# Reading a minibinder's interface with a BolA protein, swap by swap

The target was a BolA family transcriptional regulator from Alphaproteobacteria, possibly a single domain of the full protein. Its binding site ran across a helical face, the neighbouring strands and nearby loops, mixing hydrophobic side chains with arginines, lysines and histidines.

Target sequence: MDESTIYKKLYHCFKPSILKIENESHLHKNHPQSPKSGNSHFSIVIKSETFHGLSRLDSQRKIYAALNEELKGELHALRIKILY

The starting minibinder, 94 residues long: MSKEELRRRLEEIFEDFLDFLRERGVSERVYENAKRQMSGMLEYVLAIAEMRGGEAGDADLEDYATFAADVIEDLAGPELAEEALAFLRRKAAQ

Predicted complex (target, then binder):
Amino acid sequence: MDESTIYKKLYHCFKPSILKIENESHLHKNHPQSPKSGNSHFSIVIKSETFHGLSRLDSQRKIYAALNEELKGELHALRIKILY
Amino acid sequence: MSKEELRRRLEEIFEDFLDFLRERGVSERVYENAKRQMSGMLEYVLAIAEMRGGEAGDADLEDYATFAADVIEDLAGPELAEEALAFLRRKAAQ
């Protein structure tokens, strides 16, 4: 799993006007609990009309649902900034 | 850290955050909205950690803190959000 997979899933699910993804796994590779793959931690900035009228919690839930398989695997943490 | 320790840390941070909001005199509507969203987010952070096989760490606490700051920015503006973020980061570092 890599940044490209995350990008494709989020783009197709939300058709965002802003989607920025940063792989932050290198900032955590020295932690004992971090996966070794280099694809474990991501920062996401996303703006999408599909979040209109939703709370931040509900919007976060939709993003997590879209990435469910990745979250079961190597994806350790997502820092998500939703722009409305 | 273990999932159980993450729960303990998040619950402590959650309660301290609610006290922080009371101390700042936010409206009841802001307080209840923030409480509801942060309670739900706490459950989600724990559920996600469980799906990863129970691995938890400082990134989970940072995600909780930044989410809280975003919630406060929506409800009460950027100045209180900045204060909330600094407060929560100090709690996460304990």

Every structure here was computed, and every effect on binding came from a calculation rather than an experiment. In each round, a script made one or two swaps in the current lead, the best binder so far.

## 1. E55->D

Binder E55 sat in a loop and only grazed target H76. On this prediction, E55->D would make binding about the same. The shorter aspartate kept both the negative charge and the glancing contact, which probably explained the tie. The starting design remained the current lead.

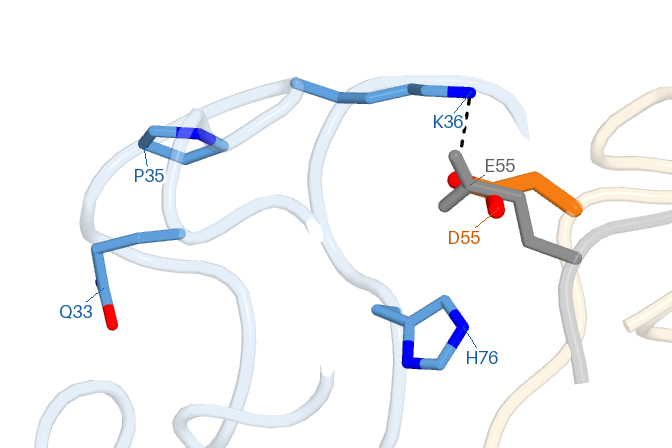
E55->D, with the old side chain gray, the new one orange, and target Q33, P35, K36 and H76 blue. Dashes in these pictures mark polar contacts in a single prediction; only those that persist from model to model count as bonds in the text.

## 2. D63->L

On binder helix 3, D63 brushed target A77, L78 and R79. In the model, D63->L seemed not to matter for binding. Leucine reached target Y64, but binder I48 and D74 stopped packing against target L71 and R56, respectively. Gain and loss may have cancelled, and the swap was dropped.

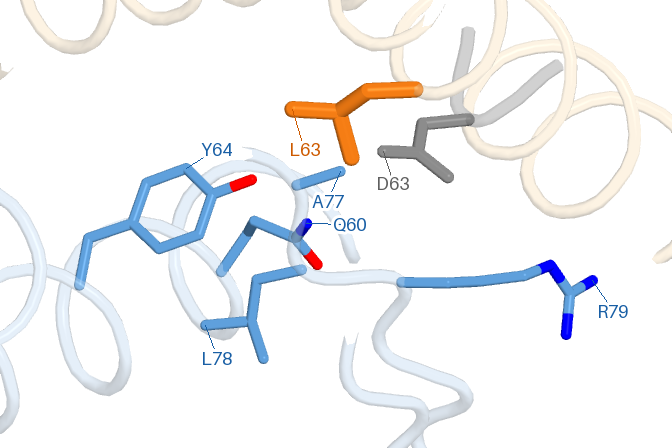
D63->L near target Q60, Y64, A77, L78 and R79.

## 3. A56->L

Binder loop residue A56 had no consistent contact with the target. The predicted consequence of A56->L was preserved binding. Leucine found no partner either, so its extra hydrophobic surface presumably went unused. Binder I48 again lost target L71, and the lead stayed as it was.

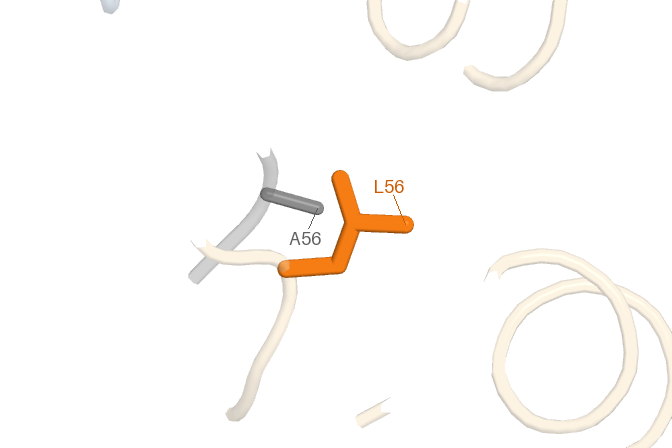
A56->L in close-up, with no target residue near enough to draw.

## 4. D70->P

D70, on binder helix 3, lay against target R56 and K81, with a backbone hydrogen bond to the first and a salt bridge to the second. D70->P was expected to weaken the complex severely. The binder could no longer be placed reliably. Proline removes the charge and tends to break helices, and either effect could have been responsible.

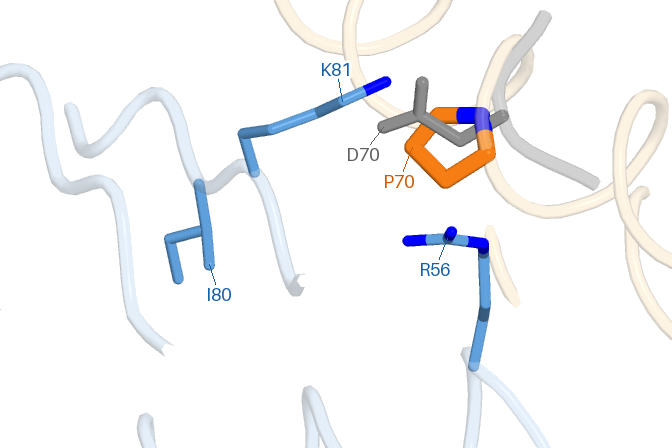
D70->P overlaid on the lead's pose, beside target R56, I80 and K81.

## 5. E55->N and D74->I

Binder E55 skimmed target H76, while D74 on helix 3 formed a salt bridge with target R56. The modelled interaction suffered badly with these swaps, and no trustworthy pose emerged. Isoleucine cannot pair with arginine's charge, making the lost bridge a plausible cause, though the swaps were not tested separately.

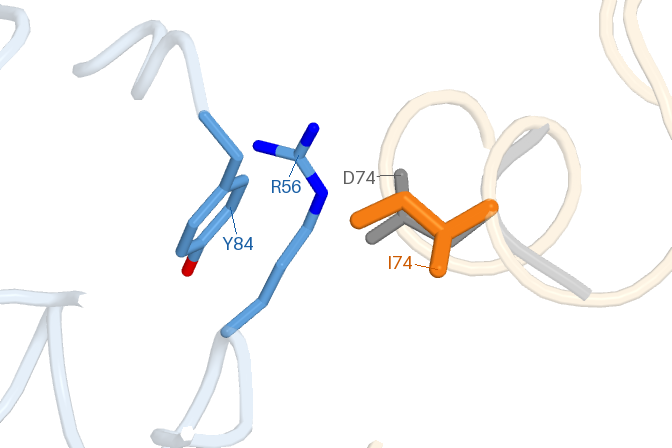
D74->I overlaid on the lead's pose, beside target R56 and Y84.

## 6. Q37->F and Y44->F

On binder helix 2, Q37 hydrogen-bonded to the backbone of target R56 and L57, and Y44 rested against target R61 and Y64. On this prediction, two phenylalanines would make binding far weaker. The pose became uncertain. Phenylalanine cannot replace glutamine's hydrogen bonds, although losing tyrosine's hydroxyl might also have mattered.

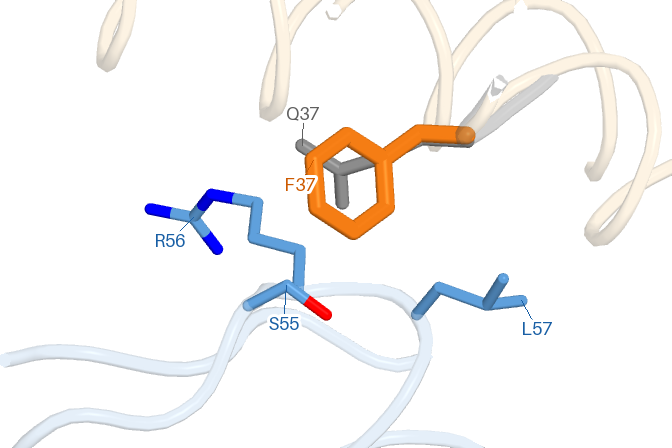
Q37->F overlaid on the lead's pose, beside target S55, R56 and L57.

## 7. R52->N and E55->S

R52, on binder helix 2, leaned on target H76 and hydrogen-bonded to its backbone, while binder E55 touched that histidine lightly. The pair seemed to hurt predicted binding greatly, leaving no dependable pose. Asparagine may have been too short to reach where arginine had, but its share of the loss was not isolated.

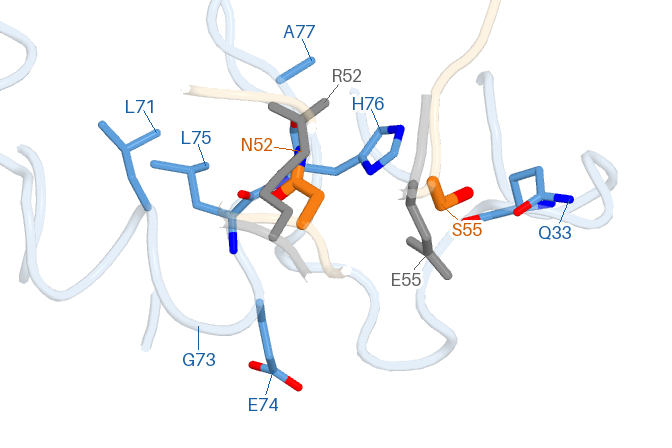
R52->N and E55->S overlaid on the lead's pose, near target Q33, L71, G73, L75 and H76.

## 8. R36->L and Y44->H

On binder helix 2, R36 just reached target L57, and Y44 lay against target R61 and Y64. The computed consequence was much weaker binding. With no reliable arrangement to inspect, contacts could not show whether the lost charge or the smaller, more polar ring mattered more.

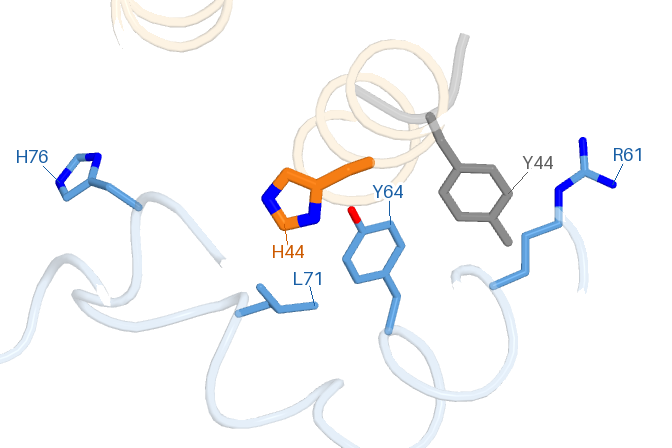
Y44->H with target R61, Y64, L71 and H76.

## 9. D60->T and E62->N

These acids on binder helix 3 made only marginal contacts, D60 with target H76 and E62 with target R79. Replacing both was expected to weaken the complex sharply. No convincing pose remained. Such faint contacts did not explain the loss, though removing two negative charges may have reduced attraction to this basic surface.

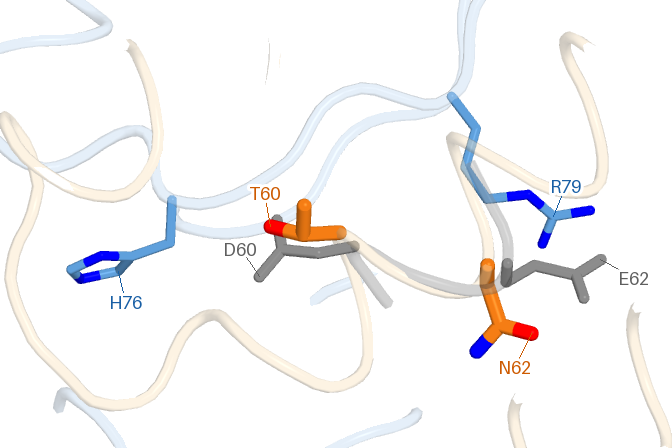
D60->T and E62->N with target H76 and R79.

## 10. Q37->V and Y44->R

Binder Q37 held the backbone of target R56 and L57, while binder Y44 covered target R61 and Y64. The predicted interaction suffered heavily, and the binder's placement was unresolved. Valine offers no side-chain hydrogen bonds, and the new arginine may have repelled target R61.

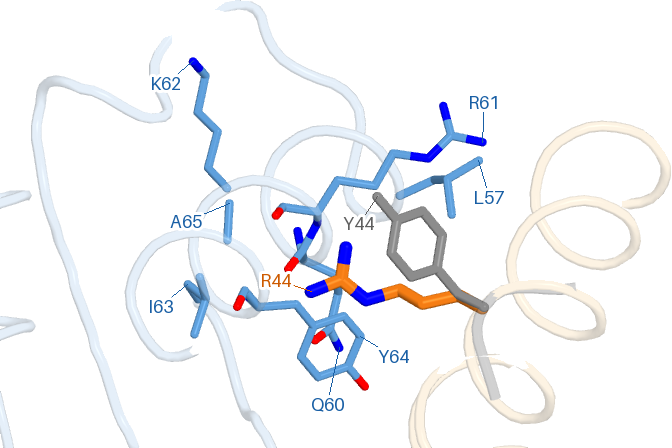
Y44->R overlaid on the lead's pose, near target L57, Q60, R61 and Y64.

## 11. Q37->R and E55->D

This round altered binder Q37, partner of the target's R56 and L57 backbone, and binder E55, beside target H76. On this prediction, binding would be far weaker, with no credible pose. Since E55->D alone had been neutral, Q37->R was the likely culprit. Arginine can donate hydrogen bonds, but its length and charge probably fitted poorly beside target R56. The starting design still led.

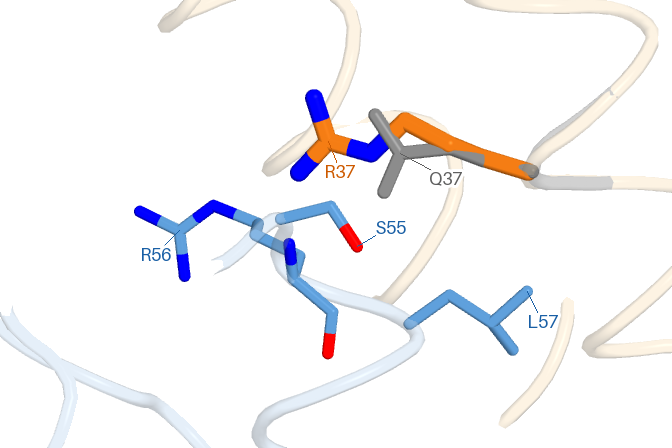
Q37->R overlaid on the lead's pose, beside target S55, R56 and L57.

## 12. Y44->V and T66->E

Binder Y44 pressed against target R61 and Y64, and T66 on helix 3 grazed target R79. Together, the swaps seemed to help modelled binding, and both entered the current lead.

Valine kept the contact with target Y64 but not R61, while glutamate settled against target R79. Binder D74 lost its packing against target R56. A compact hydrophobe beside tyrosine and an acid beside arginine both made chemical sense, but neither swap could take sole credit.

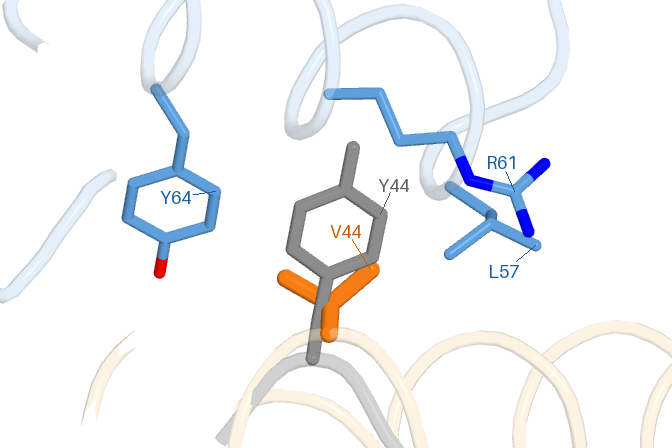
Y44->V with target L57, R61 and Y64.

## 13. G40->P and R52->D

On binder helix 2, G40 brushed target L57 and R61, and R52 bonded to the backbone of target H76. The predicted consequence was greatly weakened binding, without a dependable pose, so the lead stood. Proline may have distorted the helix, and aspartate lacks arginine's reach and hydrogen-bond donors.

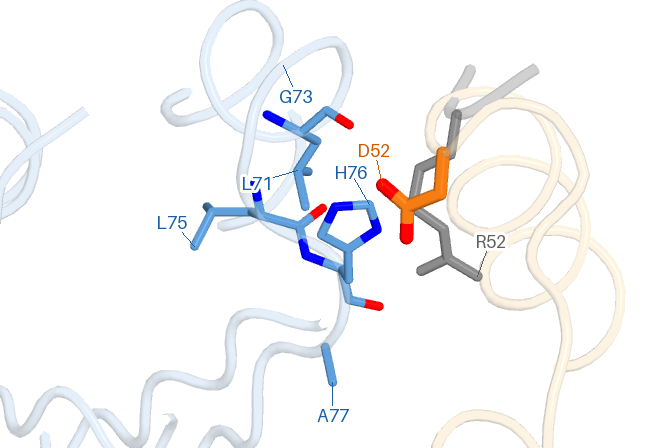
R52->D overlaid on the lead's pose, near target L71, G73, L75, H76 and A77.

## 14. V45->F and D60->Y

V45 on binder helix 2 had no regular target partner, and binder D60 only skimmed target H76. The two aromatics were expected to strengthen the complex, and both were carried forward.

Phenylalanine met target Y64, and tyrosine hydrogen-bonded to the backbone of target H76. Binder R52 traded its own bond to that backbone for bonds to the H76 side chain and the backbone of target L71 and G73. Ring packing, the rearranged bonds or both could have supplied the gain.

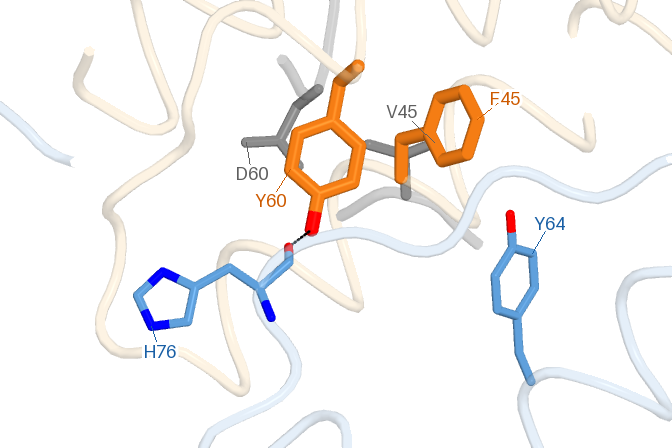
V45->F and D60->Y with target Y64 and H76.

## 15. G57->D and D70->V

Binder loop residue G57 lightly touched target Q33, while binder D70 contacted target R56 and formed a salt bridge with K81. The computed interaction suffered greatly, and the variant was set aside. The binder adopted a different pose, with valine against target K8 and K9 and the new aspartate lacking a consistent partner. Either change in charge might have unsettled the original arrangement.

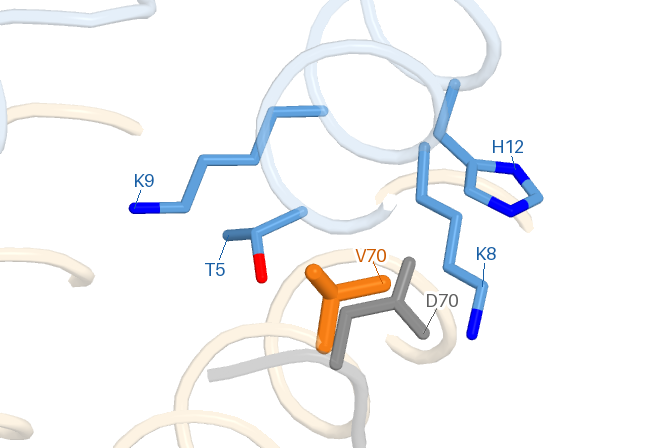
D70->V near target T5, K8, K9 and H12, with the earlier binder overlaid on the variant's pose.

## 16. G57->D

This time binder G57, at the edge of target Q33, changed alone. On this prediction, G57->D would make binding stronger, and the variant became the current lead.

Aspartate hydrogen-bonded to target H41 and nestled against both H41 and H76, while binder Y60 gained contact with target A77. The side chain apparently supplied a polar partner that glycine could not. This also pointed to D70->V as the source of the previous round's loss.

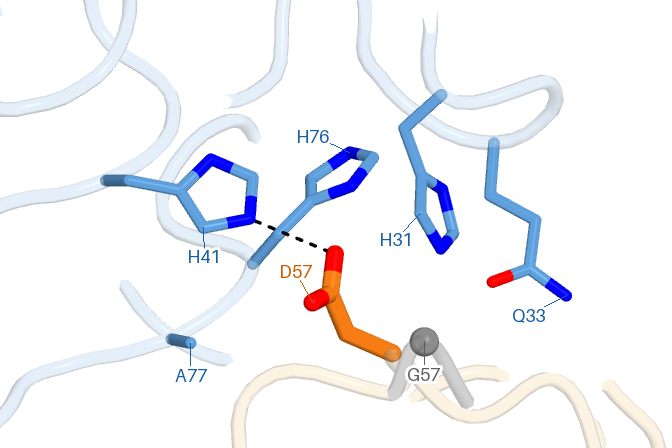
G57->D with target H31, Q33, H41, H76 and A77.

## 17. M51->Q

M51 on binder helix 2 lay along target K72. In the model, M51->Q seemed to make little difference to binding. Glutamine kept that contact and added a hydrogen bond to target N68, perhaps only repaying the cost of shedding water. The swap was not kept.

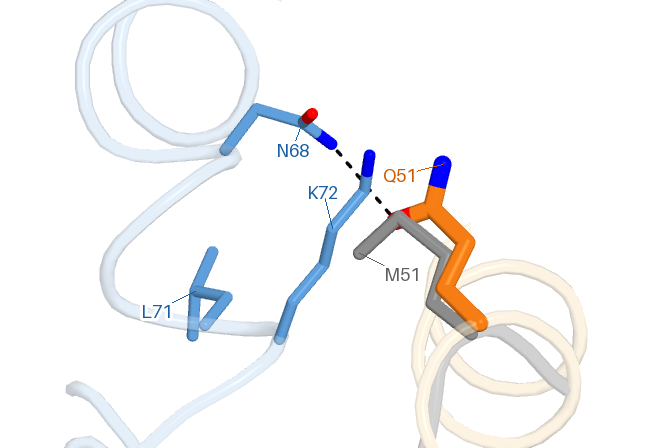
M51->Q with target N68, L71 and K72.

## The resulting design

The best design came from round 16 and carried Y44->V, V45->F, G57->D, D60->Y and T66->E. Its predicted binding was far better than the start's, and its interface was modelled with confidence.

Final sequence: MSKEELRRRLEEIFEDFLDFLRERGVSERVYENAKRQMSGMLEVFLAIAEMRGGEADDAYLEDYAEFAADVIEDLAGPELAEEALAFLRRKAAQ

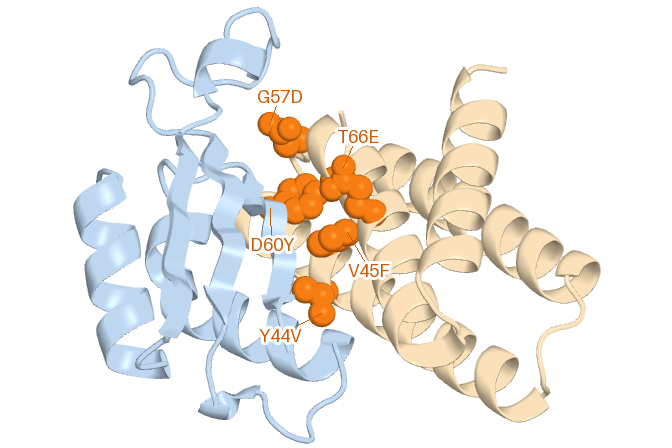
The final complex, with the target pale blue, the binder pale orange and the changed side chains as orange spheres.

## What this target wants from a binder

The predictions favored acids on binder helix 3 facing the target's positive charges: E66 paired with target R79, D70 with target K81, and D74 with target R56. They also favored hydrophobic cover for the target's helical face. Binder V44, F45 and I48 gathered around target Y64, while binder M41 and F67 met target L57 and Q60, although positions 41, 48 and 67 were never varied.

The preferred polar anchors were glutamine at binder 37 for the backbone of target R56 and L57, arginine at 52 and tyrosine at 60 around target H76, and aspartate at 57 for target H41.

The predictions argued against proline in the contacting helices, replacing binder Q37 or R52, and removing the charge at binder 70 or 74, though much of that evidence came from paired swaps. Extra contacts alone, as at binder 51 and 63, did not guarantee better predicted binding.